The target is molybdenum cofactor guanylyltransferase from Marinomonas.

Target sequence: MACSFSGVVLAGGRAQRMDGVEKGLMLYQGKPMIARVAQAMEGLTKSIVLNVNRQFRDYQELGYPLLHDADEYAERGPLSGLWSALSQASCGHLLVAPCDTPNISSAAFAALLEASQSRPEQIHCLASASGIHPLHAIIPVESALLCLTNRLAESSQNSVLGFYRQHGFAELLWHHEDELLNVNYHDQLTRS

Starting nanobody, numbered sequentially: QLQLVETGGGLVKPGGSLRLSCVVSGFTVLIFPMAWVRQAPGKELEWVSSILAGLGSTYYEDSVKGRFTISTDNAKNTLYLQMSSLKPEDTAVYYCARRAYILDGLKRQFAHWGQGTQVTVSS

Predicted structure:
């Protein structure tokens, strides 16, 4: 049987840039933010890939395989990275996180995996007092890939929650707001 | 275990036709993006055609548009390439593959591919 979980860290969209600088490569407490997020997945998934569309040489130095957006669905916001990752997934379920939450814990990811094991047909994503966090999620690959492919063909809407509602999803309460904090820097002197 | 097995190649005269088949096991051609690629003697791998069967979407390299047709039989989990109006420059080993977007040397756009089937177009 195929393995249960593979992982992806999303860093490919315009929202993952700040003044022409890749957010994922910016240092947070001495490490690239994307590397901190990927490290929190280690031990939980059979594989971890980084979804990036620029600065491949710099990302390659981090030691994870790189995944670029499929040409067929480029420029569809986070849906481009999700489609590309689902189409390349090697396991039945895909663990997803954005690169700009460097405080995310392995415990948060483990909770998503447990929710998936209880209800494997659903997408599960984190929710907190600040709202739904759709890009912290565990996704059933085959059903979600078919659903997302149909949605991309039928609509120009790029809403991640719209896709999740069409497929079926559940929220997993995660009360640790500090782990879900998006980190943004406006310091052009910060380098990875 | 993932397997892709290509058949249907052979020797054909210019202007002739062939139908290539690829029987897939271990994953579903309906769901995953599939492609045909080829490698002529002494040349690099060349993408030929792709299909997203769940959408009915097909894509072709410019030199084969109007001559080649990619399709699937989802019940048999099989990918096809119908080739017509064949030219000597179509001579190559043809592979079916699951489309890849993972960078490996920045040139590879294919994962999980078979042993290939030889197509030779000559007088």
């Amino acid at each position: 049987m195929a393995c249960s979980f593979s992982g992806v860290v999303l860093a490919g969209g315009r929202a993952q840039r700040m003044d022409g600088v890749e957010k994922g490569l910016m240092l947070y407490q001495g490490k690239p933010m994307i590397a901190r997020v990927a490290q929190a997945m280690e031990g939980l998934t059979k594989s971890i890939v980084l979804n990036v569309n620029r600065q491949f040489r710099d990302y390659q130095e981090l030691g994870y395989p790189l995944l670029h957006d499929a040409d067929e669905y480029a420029e569809r916001g986070p849906l481009s990275g999700l489609w590309s990752a689902l189409s390349q997934a090697s396991c039945g379920h895909l663990l997803v996180a954005p690169c700009d939450t460097p405080n995310i814990s392995s415990a948060a990811f483990a909770a998503l995996l447990e929710a998936s094991q209880s209800r494997p047909e659903q997408i599960h994503c984190l929710a907190s007092a600040s709202g739904i966090h759709p890009l912290h999620a565990i996704i059933p690959v085959e059903s979600a890939l078919l659903c997302l492919t149909n949605r991309l063909a039928e609509s120009s809407q790029n809403s991640v929650l719209g896709f999740y509602r069409q497929h079926g999803f559940a929220e997993l309460l995660w009360h640790h707001e500090d782990e879900l904090l998006n980190v943004n820097y406006h310091d052009q002197l910060t380098r990875s | 275990q993932l397997q892709l097995v290509e058949t249907g190649g052979g020797l054909v005269k210019p202007g002739g036709s062939l139908r290539l088949s690829c029987v897939v096991s271990g994953f579903t051609v309906l769901i995953f993006p599939m492609a045909w690629v080829r490698q002529a003697p002494g040349k690099e791998l060349e993408w030929v055609s792709s299909i997203l069967a769940g959408l009915g979407s097909t894509y072709y390299e410019d030199s084969v548009k109007g001559r080649f047709t990619i399709s699937t039989d989802n019940a048999k989990n099989t990918l096809y390439l119908q080739m017509s109006s064949l030219k000597p420059e179509d001579t190559a080993v043809y592979y079916c593959a699951r489309r890849a977007y993972i960078l490996d040397g920045l040139k590879r756009q294919f994962a999980h591919w078979g042993q290939g089937t030889q197509v030779t177009v000559s007088s």

All structures and outcomes here are computed predictions, untested by experiment.

## Trial 1: I31V

The binder's I31, in CDR1, rests against target E142 and L145. Is the I31V variant expected to keep, gain or lose binding?

It is likely to keep it. Valine touches the same residues, so isoleucine's extra carbon seems dispensable. The starting design remains the baseline.

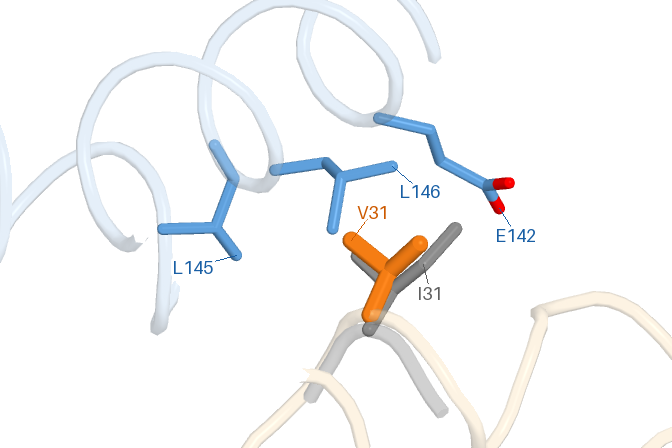
I31V beside target E142, L145 and L146, with the old side chain gray, the new one orange and target residues blue. Each close-up shows one of several predicted models, with close polar atoms joined by dashes; the text counts only contacts that most of the models share.

## Trial 2: P33W

P33, in CDR1, lies against target W83 and S87. Does P33W weaken binding?

Yes, it is predicted to, and proline stays. The variant cannot be placed reliably on the target; tryptophan may be too bulky here.

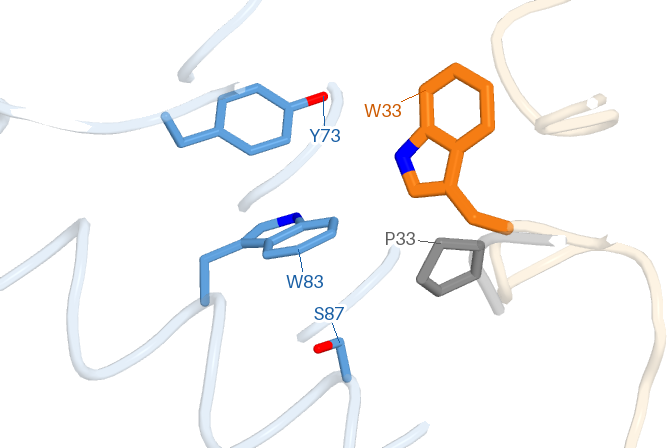
P33W beside target Y73, W83 and S87.

## Trial 3: Y101Q

In CDR3, Y101 touches target H68, A70, W83 and Q88. It hydrogen-bonds to E72 and, through its backbone, to H68 and Q88. After Y101Q, how well does the nanobody bind?

Probably less well, so tyrosine stays. No dependable binding geometry emerges. Glutamine presumably cannot replace the ring's broad packing surface.

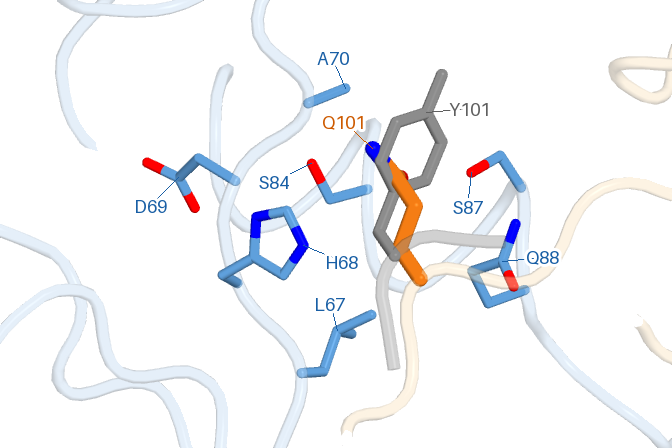
Y101Q near target H68, A70 and Q88.

## Trial 4: R98T

R98, in CDR3, hydrogen-bonds to the backbone of target A89. Should R98T keep, gain or lose binding?

It is likely to lose binding and is dropped. Its contacts are uncertain, but threonine is probably too short to reach that backbone.

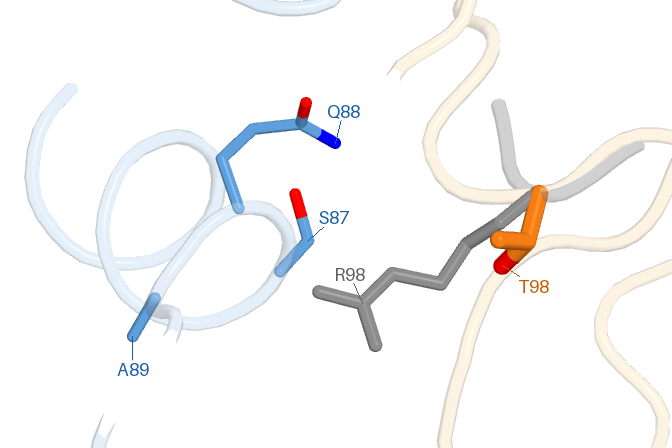
R98T, overlaid on the baseline's pose, near target S87, Q88 and A89.

## Trial 5: G54L/A100G

G54 in CDR2 only grazes target N150, as A100 in CDR3 does target Q88. Does G54L/A100G weaken binding?

No, predicted binding is far stronger, and this becomes the baseline. L54 settles against L146 and T149 on a target helix, while G100 still just brushes Q88. Binder Y101 loses its bond to target E72, and binder L106 leaves target F56. New hydrophobic packing by leucine is a plausible cause of the gain, but neither substitution is tested alone.

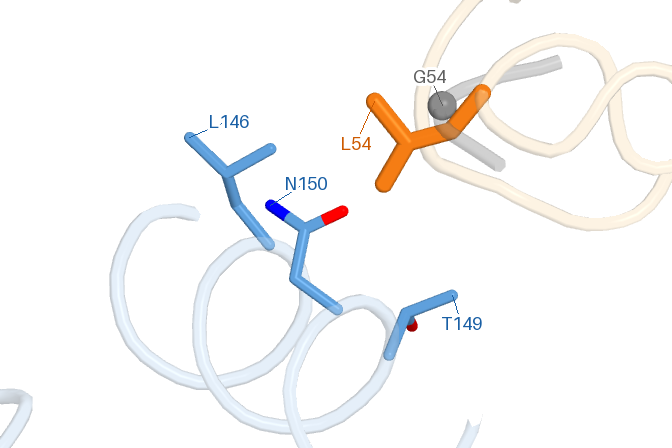
G54L beside target L146, T149 and N150.

## Trial 6: I31V/S57N

Binder I31 now only skims target E142, L145 and L146, and S57 in CDR2 has no lasting contact. How well does the I31V/S57N variant bind?

Probably better than before, and both substitutions join the baseline. V31 fits against all three residues, and binder T28 gains packing and a hydrogen bond with target E142. N57 makes no consistent contact. A closer CDR1 fit may explain the gain, but I31V alone is neutral in the starting design, so the credit is unresolved.

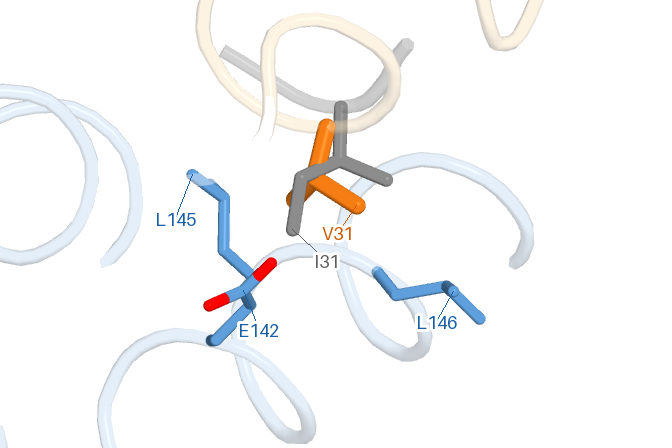
I31V beside target E142, L145 and L146.

## Trial 7: V31Y/L106F

Binder V31 sits against target E142, L145 and L146, while L106 in CDR3 grazes target Q60. Is V31Y/L106F expected to keep, gain or lose binding?

A large loss is likely, so the baseline stands. The bound arrangement is uncertain. Tyrosine may crowd the target helix, though this trial cannot separate the two substitutions.

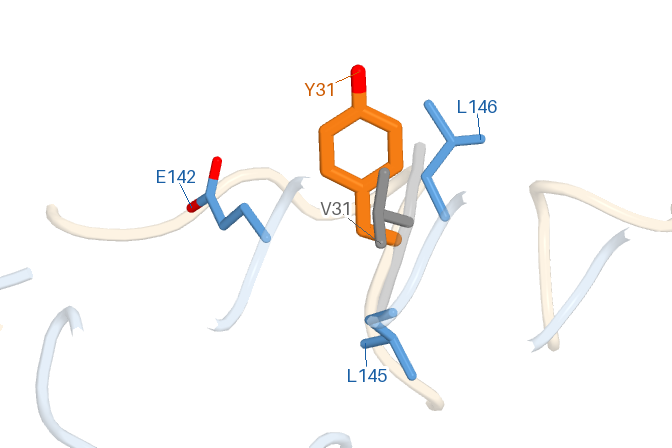
V31Y beside target E142, L145 and L146.

## Trial 8: F32V

F32, in CDR1, nestles among target S87, V141, E142 and L145. Does F32V weaken binding?

Yes, predicted binding falls sharply, and phenylalanine stays. Valine only brushes L145. Binder T28, P33 and L54 each lose a packing contact, although L52 and L55 pick up target Y73. The ring probably fills a space that valine cannot, steadying its neighbors.

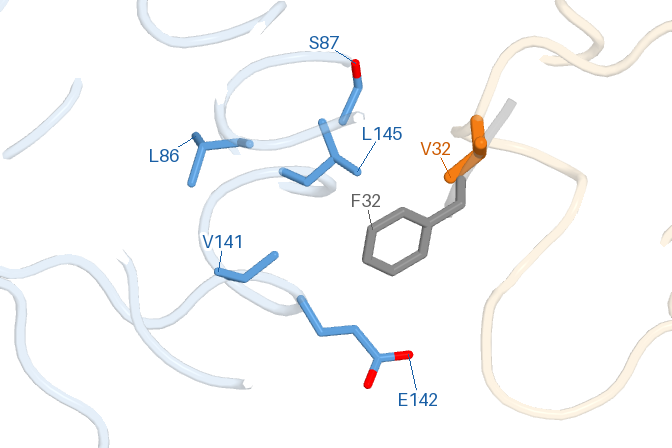
F32V among target S87, V141, E142 and L145.

## Trial 9: L54H

Binder L54 lies on target L146 and T149. After L54H, how well does the nanobody bind?

Probably less well, so leucine stays. Histidine keeps both contacts and adds packing and a hydrogen bond with target N150, while binder T28 loses its packing against target E142. The new bond may not repay the cost of putting a polar ring against hydrophobic L146.

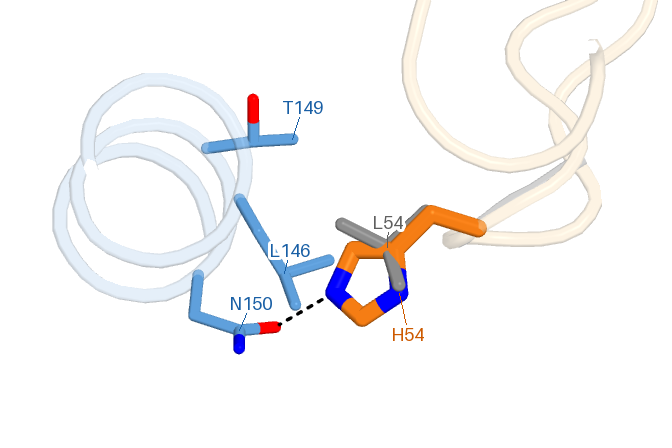
L54H beside target L146, T149 and N150.

## Trial 10: F32M/Y101E

Binder F32 contacts target S87, V141, E142 and L145, and binder Y101 now leans on target H68. Should F32M/Y101E keep, gain or lose binding?

It is likely to lose a great deal and is set aside. M32 retains only S87 and L145, and E101 touches target A70 instead of H68. Losing either aromatic ring could be responsible.

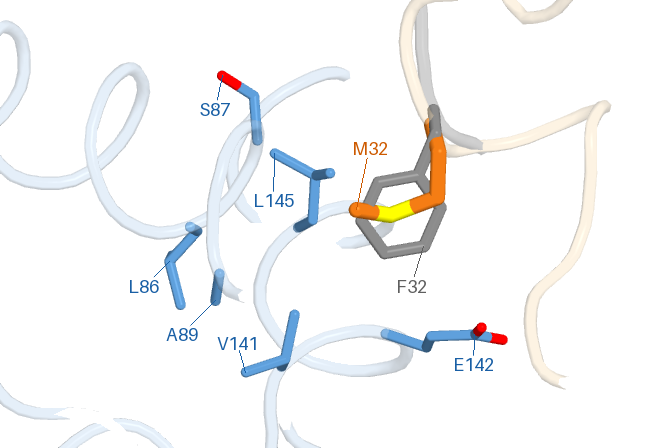
F32M among target S87, V141, E142 and L145.

## Trial 11: V31Y

Binder V31 meets target E142, L145 and L146. Does V31Y alone weaken binding?

Yes, the predicted loss is large, and valine stays. No reliable placement emerges. Tyrosine thus does harm without L106F, probably by overfilling a spot that accepts valine or isoleucine.

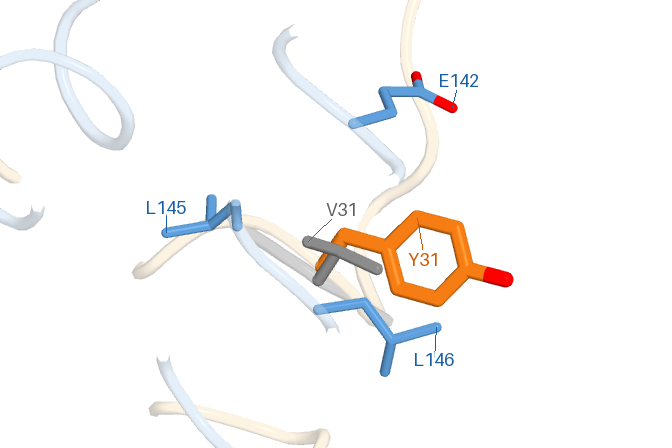
V31Y beside target E142, L145 and L146.

## Trial 12: D104I

D104, in CDR3, has no stable contact with the target. After D104I, how well does the nanobody bind?

Probably better, and this becomes the baseline. I104 rests on target P65, likely because a nonpolar side chain suits the proline ring better than a charged one does. Binder Y101 and H112 gain hydrogen bonds to target H68 and the Q88 backbone, respectively, and binder L106 reaches target R57.

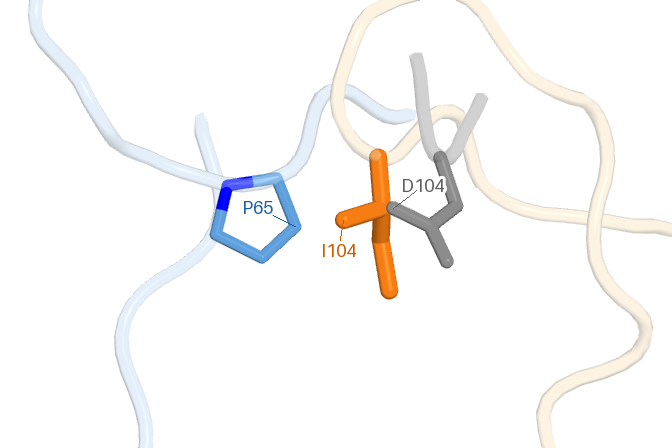
D104I beside target P65.

## Trial 13: R98Y

Binder R98 now hydrogen-bonds to the target backbone at S87 and A89. Is R98Y expected to keep, gain or lose binding?

A large loss is likely, so arginine stays. Tyrosine merely skims target S87, Q88 and A89. Binder Y101 and H112 lose their new hydrogen bonds, and binder L103 loses its packing against target L66. Like threonine, tyrosine apparently lacks arginine's combination of reach and multiple hydrogen-bond donors.

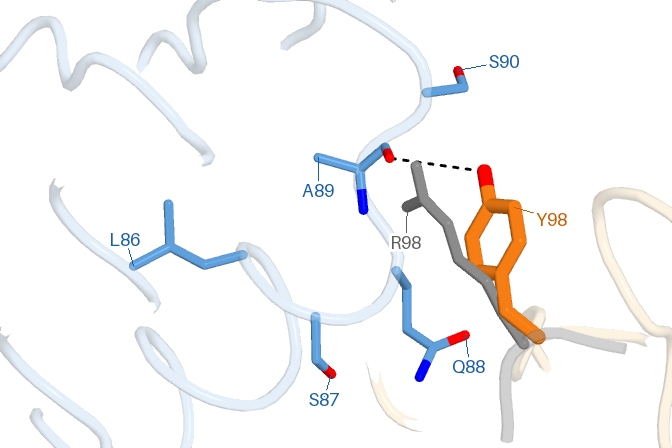
R98Y beside target S87, Q88 and A89.

## Trial 14: T28L/V31Y

In CDR1, T28 touches target E142 and hydrogen-bonds to it through both backbone and side chain. Binder V31 contacts target E142, L145 and L146. Does T28L/V31Y weaken binding?

Yes, predicted binding is much weaker, and the baseline stands. The variant's contacts are uncertain. V31Y is already very damaging alone, so little can be concluded about T28L.

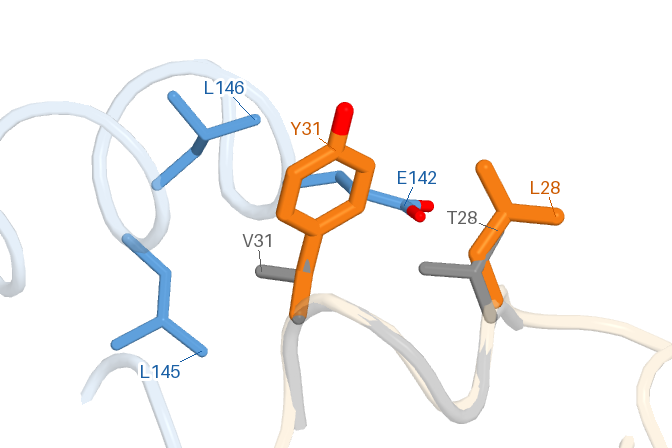
T28L/V31Y, overlaid on the baseline's pose, near target E142, L145 and L146.

## Trial 15: T28R

Binder T28 holds target E142 through packing and hydrogen bonds. After T28R, how well does the nanobody bind?

Probably about as well as before, so threonine stays. Arginine keeps the packing and backbone bond, and replaces the side-chain hydrogen bond with a salt bridge. The two polar interactions seem to be of similar worth.

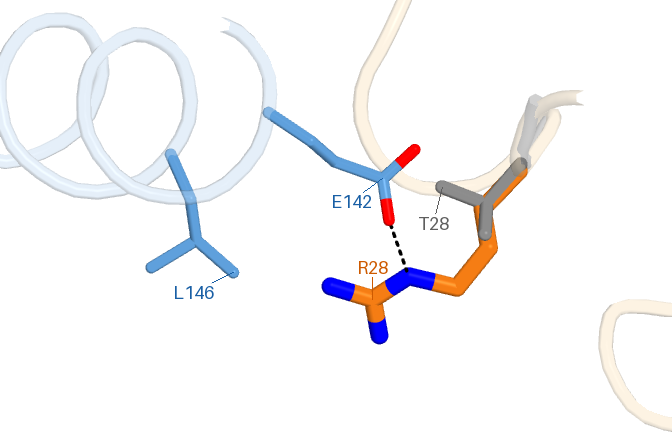
T28R beside target E142 and L146.

## Trial 16: Y101T

Binder Y101 leans on target H68 and hydrogen-bonds to it. Should Y101T keep, gain or lose binding?

It is likely to lose heavily and is dropped. T101 gives up H68 and bonds through its backbone to target Q88. Binder L103 loses target F56 and its backbone bond to target L66, while binder I104 leaves target P65. Together with the glutamine and glutamate variants, this suggests that the ring helps position CDR3.

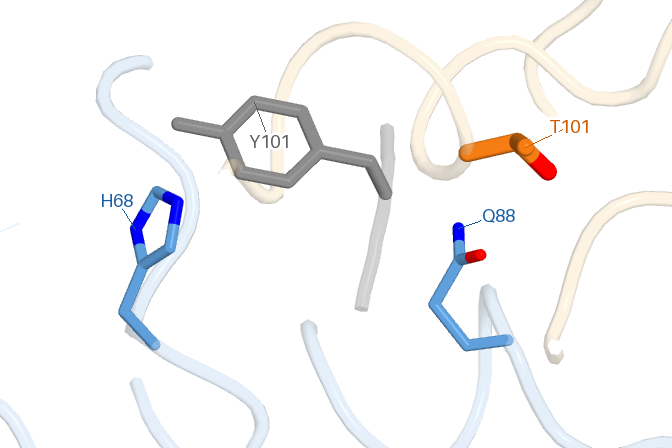
Y101T beside target H68 and Q88.

## Trial 17: I104D/R108P

In CDR3, I104 rests on target P65, while R108 has no lasting target contact. Does I104D/R108P weaken binding?

Yes, it is predicted to, and neither substitution is kept. D104 loses P65. Binder Y101 trades its side-chain bond to target H68 for a backbone one and gains target A70 and W83, while binder L103 and L106 lose packing against target L66 and Q60, respectively. Reversing the helpful D104I probably contributes; proline's own effect is unknown.

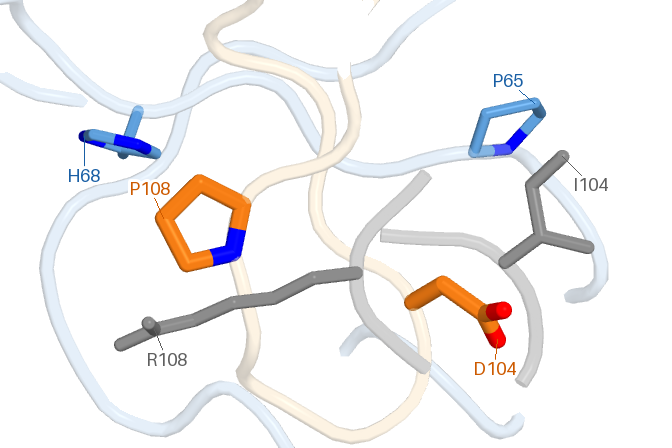
I104D/R108P with target P65 and H68.

## What the predictions favor

The best design comes from trial 12 and carries I31V/G54L/S57N/A100G/D104I. It is predicted to bind far better than the start, with a confidently modelled interface.

Final sequence: QLQLVETGGGLVKPGGSLRLSCVVSGFTVLVFPMAWVRQAPGKELEWVSSILALLGNTYYEDSVKGRFTISTDNAKNTLYLQMSSLKPEDTAVYYCARRGYILIGLKRQFAHWGQGTQVTVSS

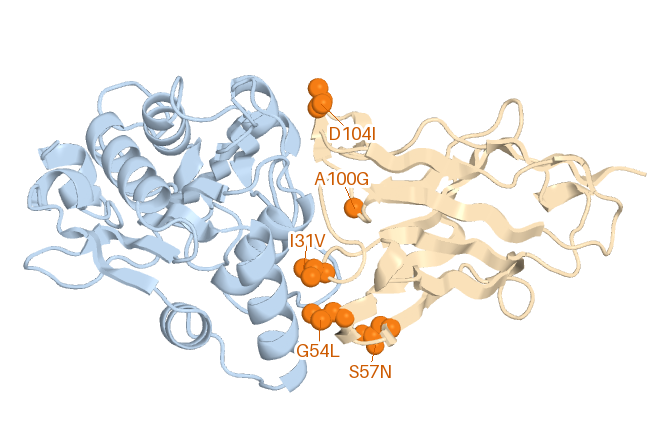
The final complex, with the target pale blue, the binder pale orange and side chains that differ from the start as orange spheres.

Along the target helix from V141 to A153, the predictions favor nonpolar binder side chains of suitable size: compact valine at 31, phenylalanine at 32 and leucine at 54, alongside L52 and L55. At binder position 28, either threonine or arginine can partner target E142.

In CDR3, they favor R98 for bonding to the target backbone, Y101 against target H68, and hydrophobic I104 on target P65. Binder R99 forms a salt bridge with target E72, and binder L103 contacts target F56 and L66, though neither position is varied.

The predictions disfavor bulky rings at binder positions 31 and 33, polar or charged replacements at 54 and 104, and giving up R98 or the aromatic rings at 32 and 101.